# Minibinder design against a Sphingobium limonene-1,2-epoxide hydrolase domain

The target was a limonene-1,2-epoxide hydrolase domain-containing protein from Sphingobium, possibly one domain of a longer chain. Its site was formed by two helical stretches and the strands and loops beside them. The binder was a helical protein of 67 residues.

Target sequence: MATPIETVTAFFSGWTGGPGALQELIAKYFTPETVWETIGSETTYGIDQAIDLCNRLENDAPPFKFVLEWSAIAADGDMVLSERIDHYYNLDGSKRTMIKCMAICQVRDGKIVMWRDYFNHSDWAAVLQAPEVAA

Starting binder: SKEEAIEQLRFLQEKIAERAEKGEFSGHLFAAFMGILEELSPEDQKDVLEEAFENPVFKKVYEEQMR

All structures and effects on binding here are a prediction model's presumably reasonable guesses, not measurements.

Initially, the binder's helix 1 lay against target Asn59, Asp60, Leu128 and Gln129. Its helix 2 ran past target Ser41, Leu57, His121, Ser122 and Trp124. Each mutant was built on and compared with the reference, meaning the best design up to that point, beginning with the starting binder.

## Helix 2 and its neighbors

With A31H and A32L, the predicted interaction with the target suffered. Binder Ala31 had rested against target His121, and Ala32 against Trp124, but the mutant could not be placed reliably. The larger side chains may have crowded this face of helix 2, though neither was tested alone.

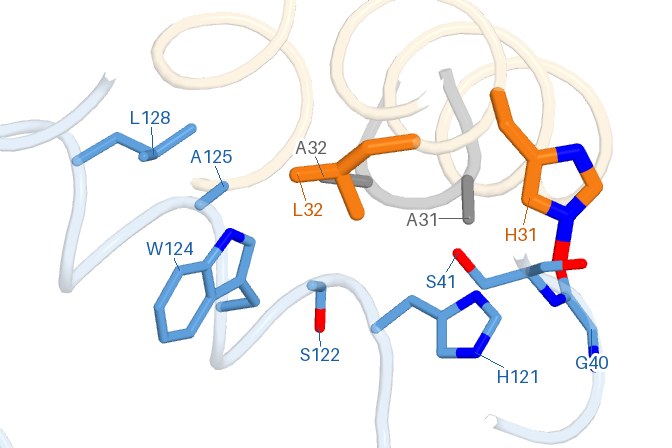
A31H and A32L near target His121 and Trp124, with old side chains gray, new ones orange and target residues blue. These views use one predicted model apiece and draw its polar contacts as dashes; the description keeps to bonds found in a majority of the models.

In the presence of K15L and H28F, predicted binding appeared greatly enhanced. Binder His28 had touched target Thr38, Leu57 and Trp124 and hydrogen-bonded to Ser41. Phe28 gave up the side-chain bond, kept the backbone bond to Ser41, and extended the packing to Leu53 and Phe119. This largely hydrophobic pocket plausibly suited a nonpolar ring better. Binder Leu15 lost the lysine's hydrogen bond to the target Asp60 backbone and only grazed Asp60 and Leu128. The contacts pointed to Phe28, without isolating it, and both replacements entered the reference.

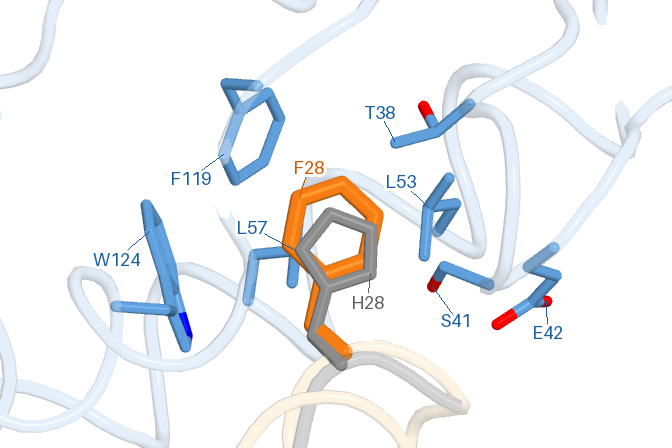
H28F among target Thr38, Leu53, Leu57, Phe119 and Trp124.

Introducing R19H and G27Y gave much looser predicted binding. Binder Arg19 had formed a salt bridge with target Asp60 and a hydrogen bond to the Asn59 backbone, whereas His19 only hydrogen-bonded to Asp60. Binder Gly27 had made backbone hydrogen bonds to target Ser41 and Glu42, which Tyr27 exchanged for simple packing. The bonds from binder Phe25 to target Arg56 and from Ser26 to Asp60 also disappeared, suggesting that the loop before helix 2 had been displaced.

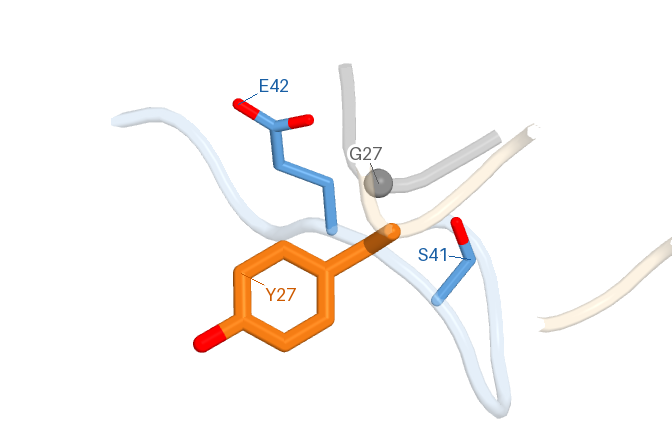
G27Y beside target Ser41 and Glu42.

For F28H and A31N, the computed consequence was much worse binding. No dependable pose emerged, so new contacts could not be read. The mutant put a polar ring back into the pocket and enlarged binder Ala31, which had fitted against target Ser41 and His121. Either could have been costly.

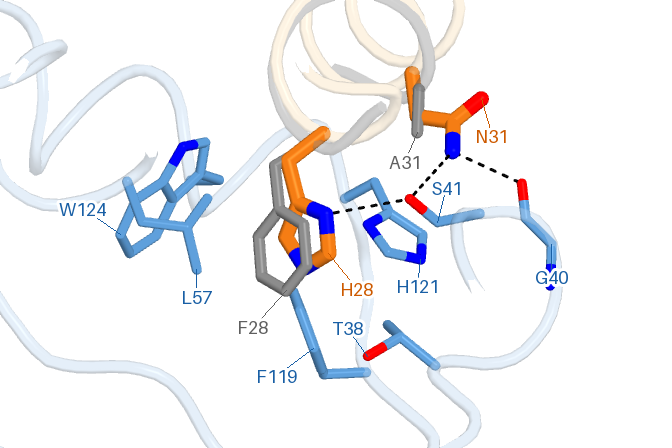
F28H and A31N with target Ser41, Leu57, Phe119, His121 and Trp124.

## Helix 1 and the following loop

The modelled interaction between the target and the F11Y, F25E mutant suffered greatly. Binder Phe11 had lain against target Leu128 and Gln129, while Phe25 had bonded to Arg56 through its backbone. Both positions became more polar, but with no trustworthy placement of the mutant, the cause remained open.

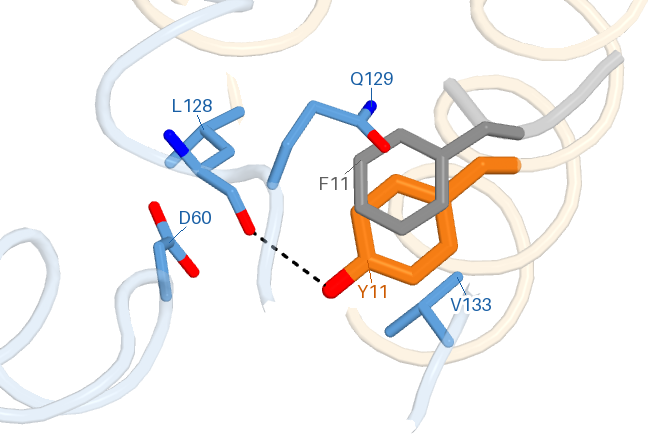
F11Y near target Leu128 and Gln129.

With E24Q and A32D, predicted binding appeared sharply diminished. Binder Glu24 had only brushed target Arg56 and Asn59, whereas Ala32 had sat against Trp124. Burying a carboxylate beside that ring seemed the likelier problem, although the model settled on no pose that could support this.

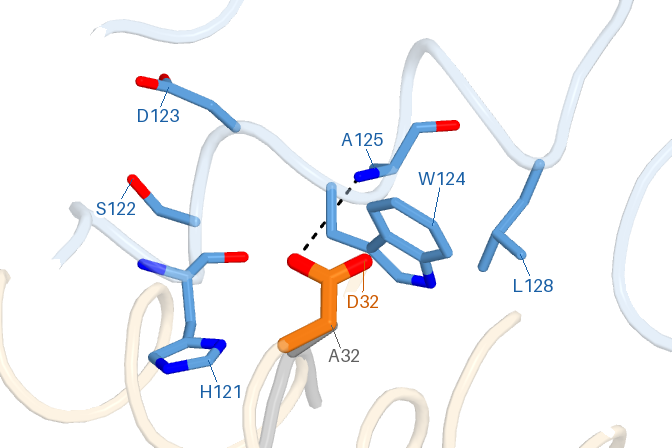
A32D near target His121, Trp124 and Leu128.

When F11I and F25Y were introduced, the model indicated much looser binding. Binder Tyr25 preserved the backbone bond to target Arg56, but Ile11 had no lasting contact with the target. The shorter, branched side chain probably could not reach Leu128 and Gln129 as phenylalanine had.

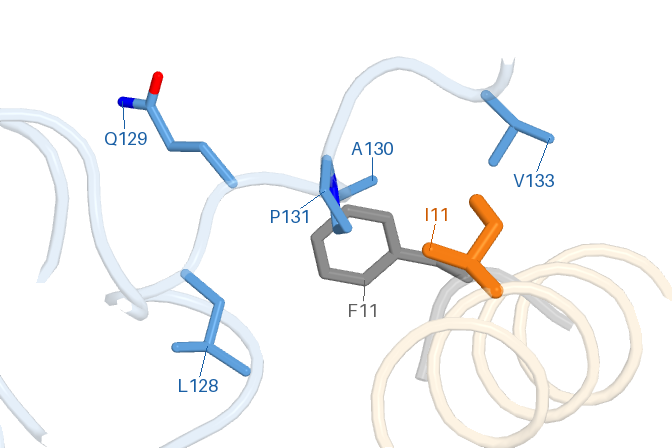
F11I with target Leu128 and Gln129.

The predicted consequence of L15K, E24D and F28Y was worse binding. Binder Lys15 regained its bond to the target Asp60 backbone, and Asp24 only skimmed Arg56. Tyr28 still filled the pocket and added a hydrogen bond to target Thr38. However, binder Arg19 lost its bond to Asn59 and came close to the like-charged target Arg56, while Ser26 and Leu29 lost contact with Asp60. The new hydrogen bonds apparently did not offset these disturbances.

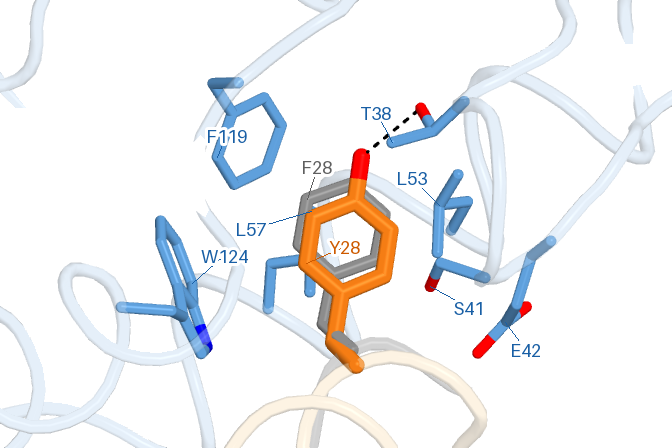
F28Y among target Thr38, Ser41, Leu53, Leu57, Phe119 and Trp124.

With R19K, K22Q and L29A, the predicted interaction benefited. Binder Lys19 kept the salt bridge to target Asp60 and lay against it, though the bond to Asn59 was lost. Position 22 made no stable contact before or after. Binder Leu29 had contacted target Asp60 and Leu128, but Ala29 only lightly met Trp124 and Leu128. Elsewhere, binder Leu15 settled against Leu128 and Phe28 reached Glu42, while Ala32 left Trp124 and Glu39 lost a bond to Ser122. Trimming position 29 may have let the helices reseat, but these mixed changes offered no clear explanation. All three replacements were carried forward.

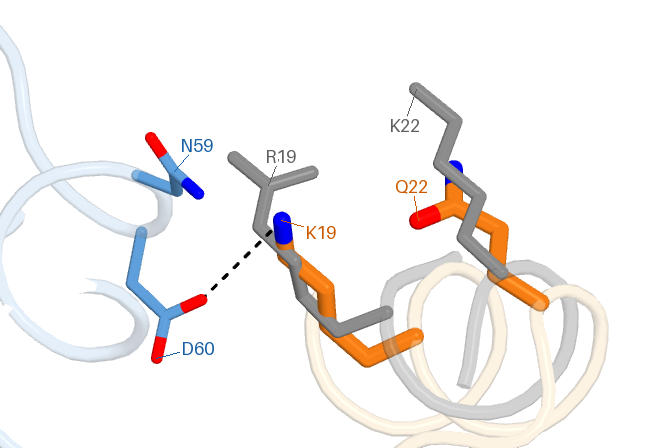
R19K and K22Q with target Asn59 and Asp60.

## Along the face of helix 2

In the presence of F11Y and A31H, modelled binding appeared greatly diminished. Both binder residues kept their old contacts and added hydrogen bonds to the target backbone, Tyr11 at Leu128 and His31 at Gly40. Yet binder Gly27 and Phe28 lost their backbone bonds to target Ser41, and Phe28 slipped off Leu53. The histidine may have propped helix 2 away from the target.

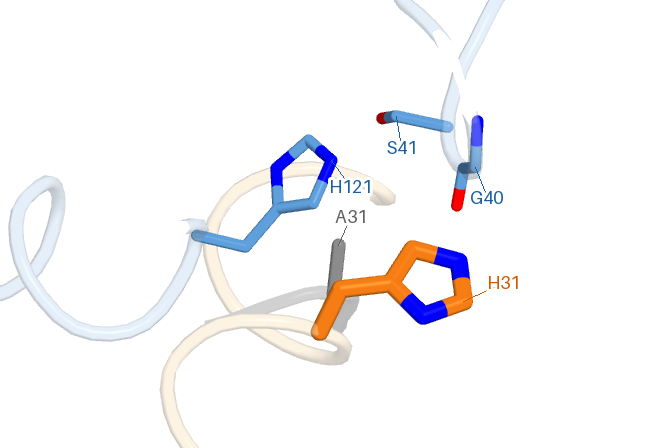
A31H beside target Gly40, Ser41 and His121.

Introducing F25L and A31Y led to far looser computed binding. Binder Leu25 lost the backbone bond to target Arg56 and hardly met it. Tyr31 touched Ser41 and His121 as alanine had, but the backbone bonds from Gly27 and Phe28 to Ser41 again vanished, along with the Lys19 salt bridge to Asp60. This also fitted a shortage of room at position 31.

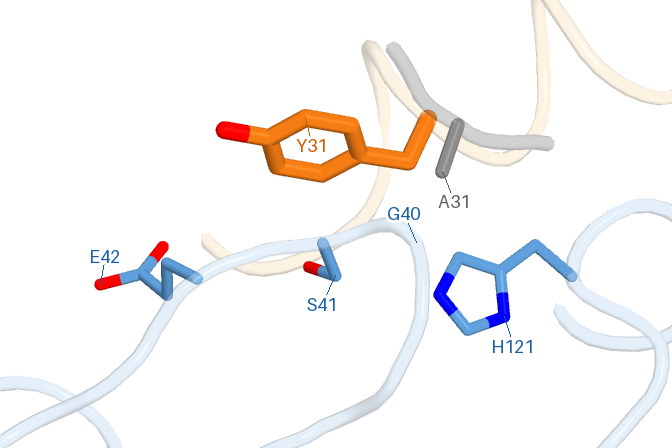
A31Y near target Ser41 and His121.

For E24I and G35A, the predicted consequence was improved binding. Binder Glu24 had by then been sitting near the like-charged target Asp60. Ile24 removed that pairing and leaned on Arg56. Binder Gly35 had scarcely reached target Ser122, whereas the methyl group of Ala35 met both His121 and Ser122. Alanine also generally stabilizes a helix better than glycine. Binder Lys19 traded its Asp60 salt bridge for hydrogen bonding and packing with Asn59, and Phe28 lost its backbone bond to Ser41. Less repulsion and a snugger fit could each have helped, and this mutant became the reference.

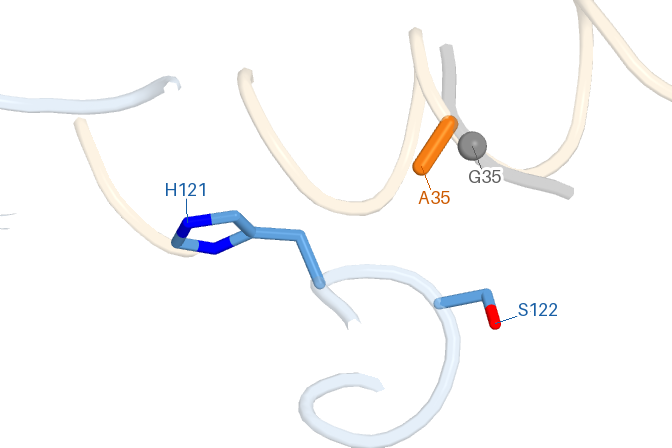
G35A beside target His121 and Ser122.

The predicted interaction between the target and the L15V, A31W mutant suffered heavily. Binder Val15 no longer reached target Leu128, and Trp31 touched Ser41 but not His121. Binder Phe28 picked up Arg56 and Leu128, while Lys19 left Asn59 and Ile24 left Arg56. The bulky indole may have shifted the binder, with the shortened position 15 adding to the loss.

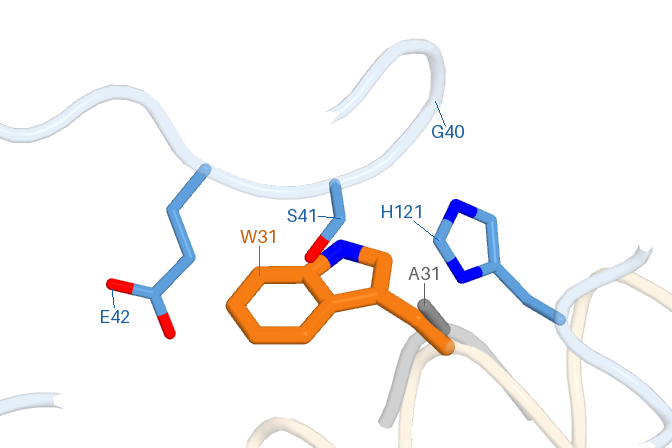
A31W near target Ser41 and His121.

With G27Q and I36Y, computed binding appeared much diminished. Binder Gln27 hydrogen-bonded to target Glu42 and Arg56, but glycine's backbone bonds to Ser41 and Glu42 were gone. Tyr36 kept the isoleucine's contact with target Ser122 and added Ala125. Binder Gln8 and Phe28 also gained contacts, while Lys19 and Ile24 lost their partners. As with tyrosine, a side chain at position 27 seemed to prevent the backbone's close approach.

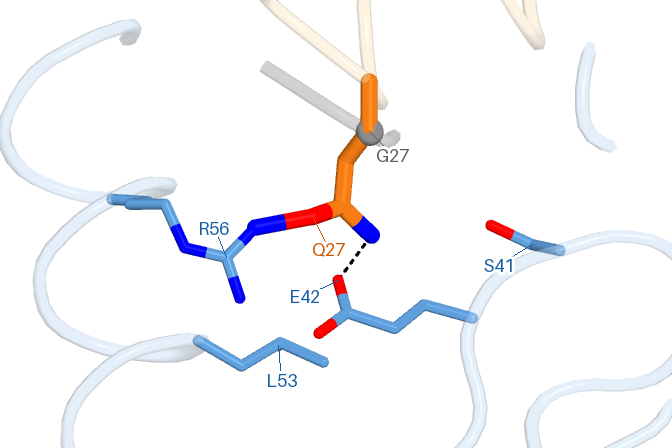
G27Q with target Ser41, Glu42 and Arg56.

## The periphery and the pocket

When E7K, S41P and A52V were introduced, predicted binding stayed about steady. Binder Lys7 formed a salt bridge with target Glu132 where Glu7 had made no regular contact, but such an exposed ion pair may be worth little. Binder positions 41 and 52 stayed clear of the target. The reference was retained.

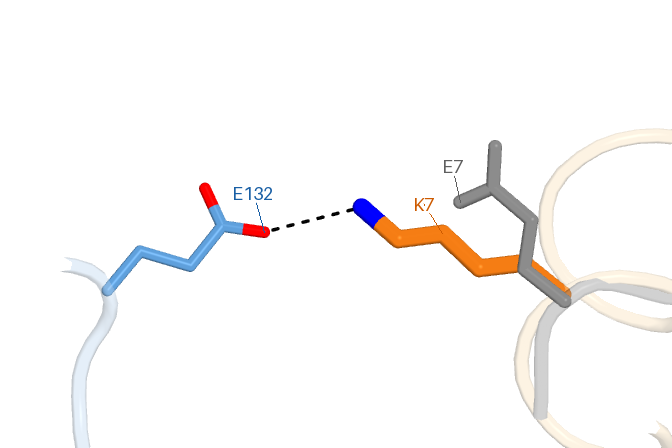
E7K beside target Glu132.

The modelled consequence of I24N and F28I was far worse binding. Binder Asn24 gave up the contact with target Arg56. Ile28 touched Leu57, Trp124 and Leu128 but lost Thr38, Ser41, Leu53 and Phe119, suggesting that a hydrophobic side chain also needed enough reach to fill the pocket. Binder Lys19 returned from Asn59 to Asp60, and Phe25 lost its bond to Arg56.

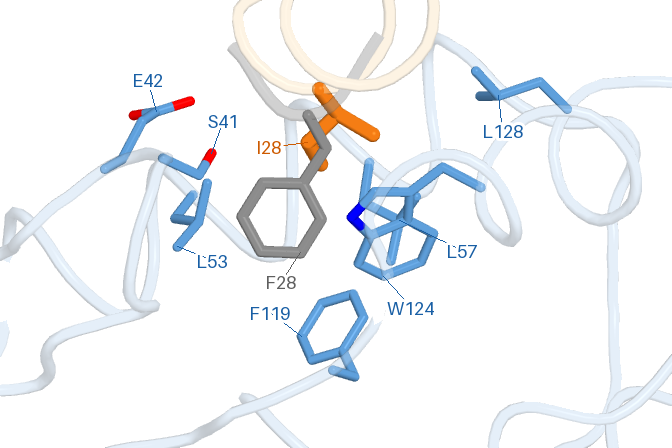
F28I among target Leu53, Leu57, Phe119, Trp124 and Leu128.

With A52V and K60A, the predicted interaction was essentially unaffected. These binder positions, in helices 3 and 4, had no persistent target contact in either form, and neither replacement was kept.

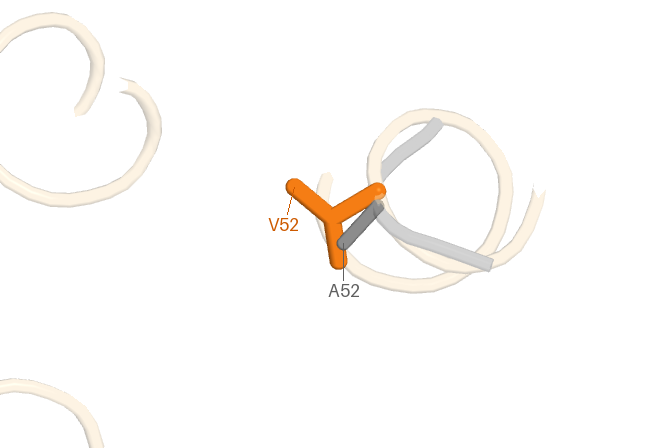
A52V, with no target residue close enough to be drawn.

In the presence of E21R and N55D, computed binding appeared largely unchanged. Binder position 21 in helix 1 and position 55 in a loop remained out of contact, which probably explained why their charges mattered little. The reference stood.

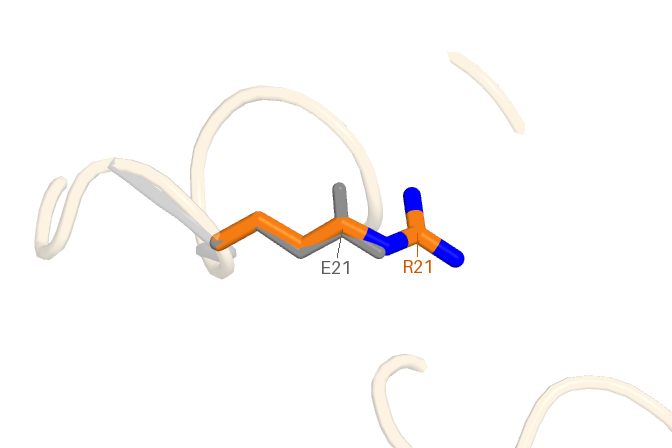
E21R, with no target residue near enough to show.

## The whole interface

The best design carried K15L, R19K, K22Q, E24I, H28F, L29A and G35A. It was predicted to bind far better than the starting binder, with a confidently modelled interface.

Final binder: SKEEAIEQLRFLQELIAEKAEQGIFSGFAFAAFMAILEELSPEDQKDVLEEAFENPVFKKVYEEQMR

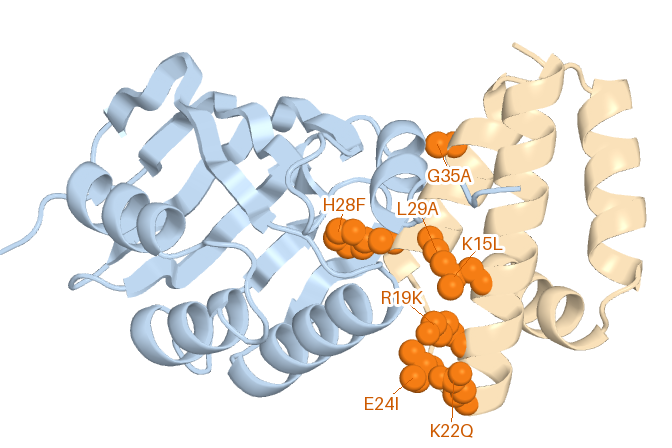
The final complex, with the target pale blue, the binder pale orange and side chains that differ from the start as orange spheres.

Because replacements were always tested together, preferences at single positions were inferences. The predictions favored phenylalanine at binder position 28, filling the pocket of target Thr38, Leu53, Leu57, Phe119 and Trp124. Around it they favored small binder residues: Gly27 for backbone bonds to target Ser41 and Glu42, and alanine at 29, 31, 32 and 35, with Ile36 against target Ser122.

On helix 1, they favored Phe11 and Leu15 covering target Leu128, and Lys19 within reach of Asn59 or Asp60. In the binder's loop, they favored nonpolar Ile24 against target Arg56, Phe25 with its backbone bond to Arg56, and Ser26 bonded to Asp60.

They disfavored a side chain at binder position 27, anything larger than alanine at 31 or 32, a polar or smaller residue at 28, and shorter side chains at 11 and 15. They also argued against an acid at 24, and against new hydrogen bonds won at the expense of the close fit of helix 2.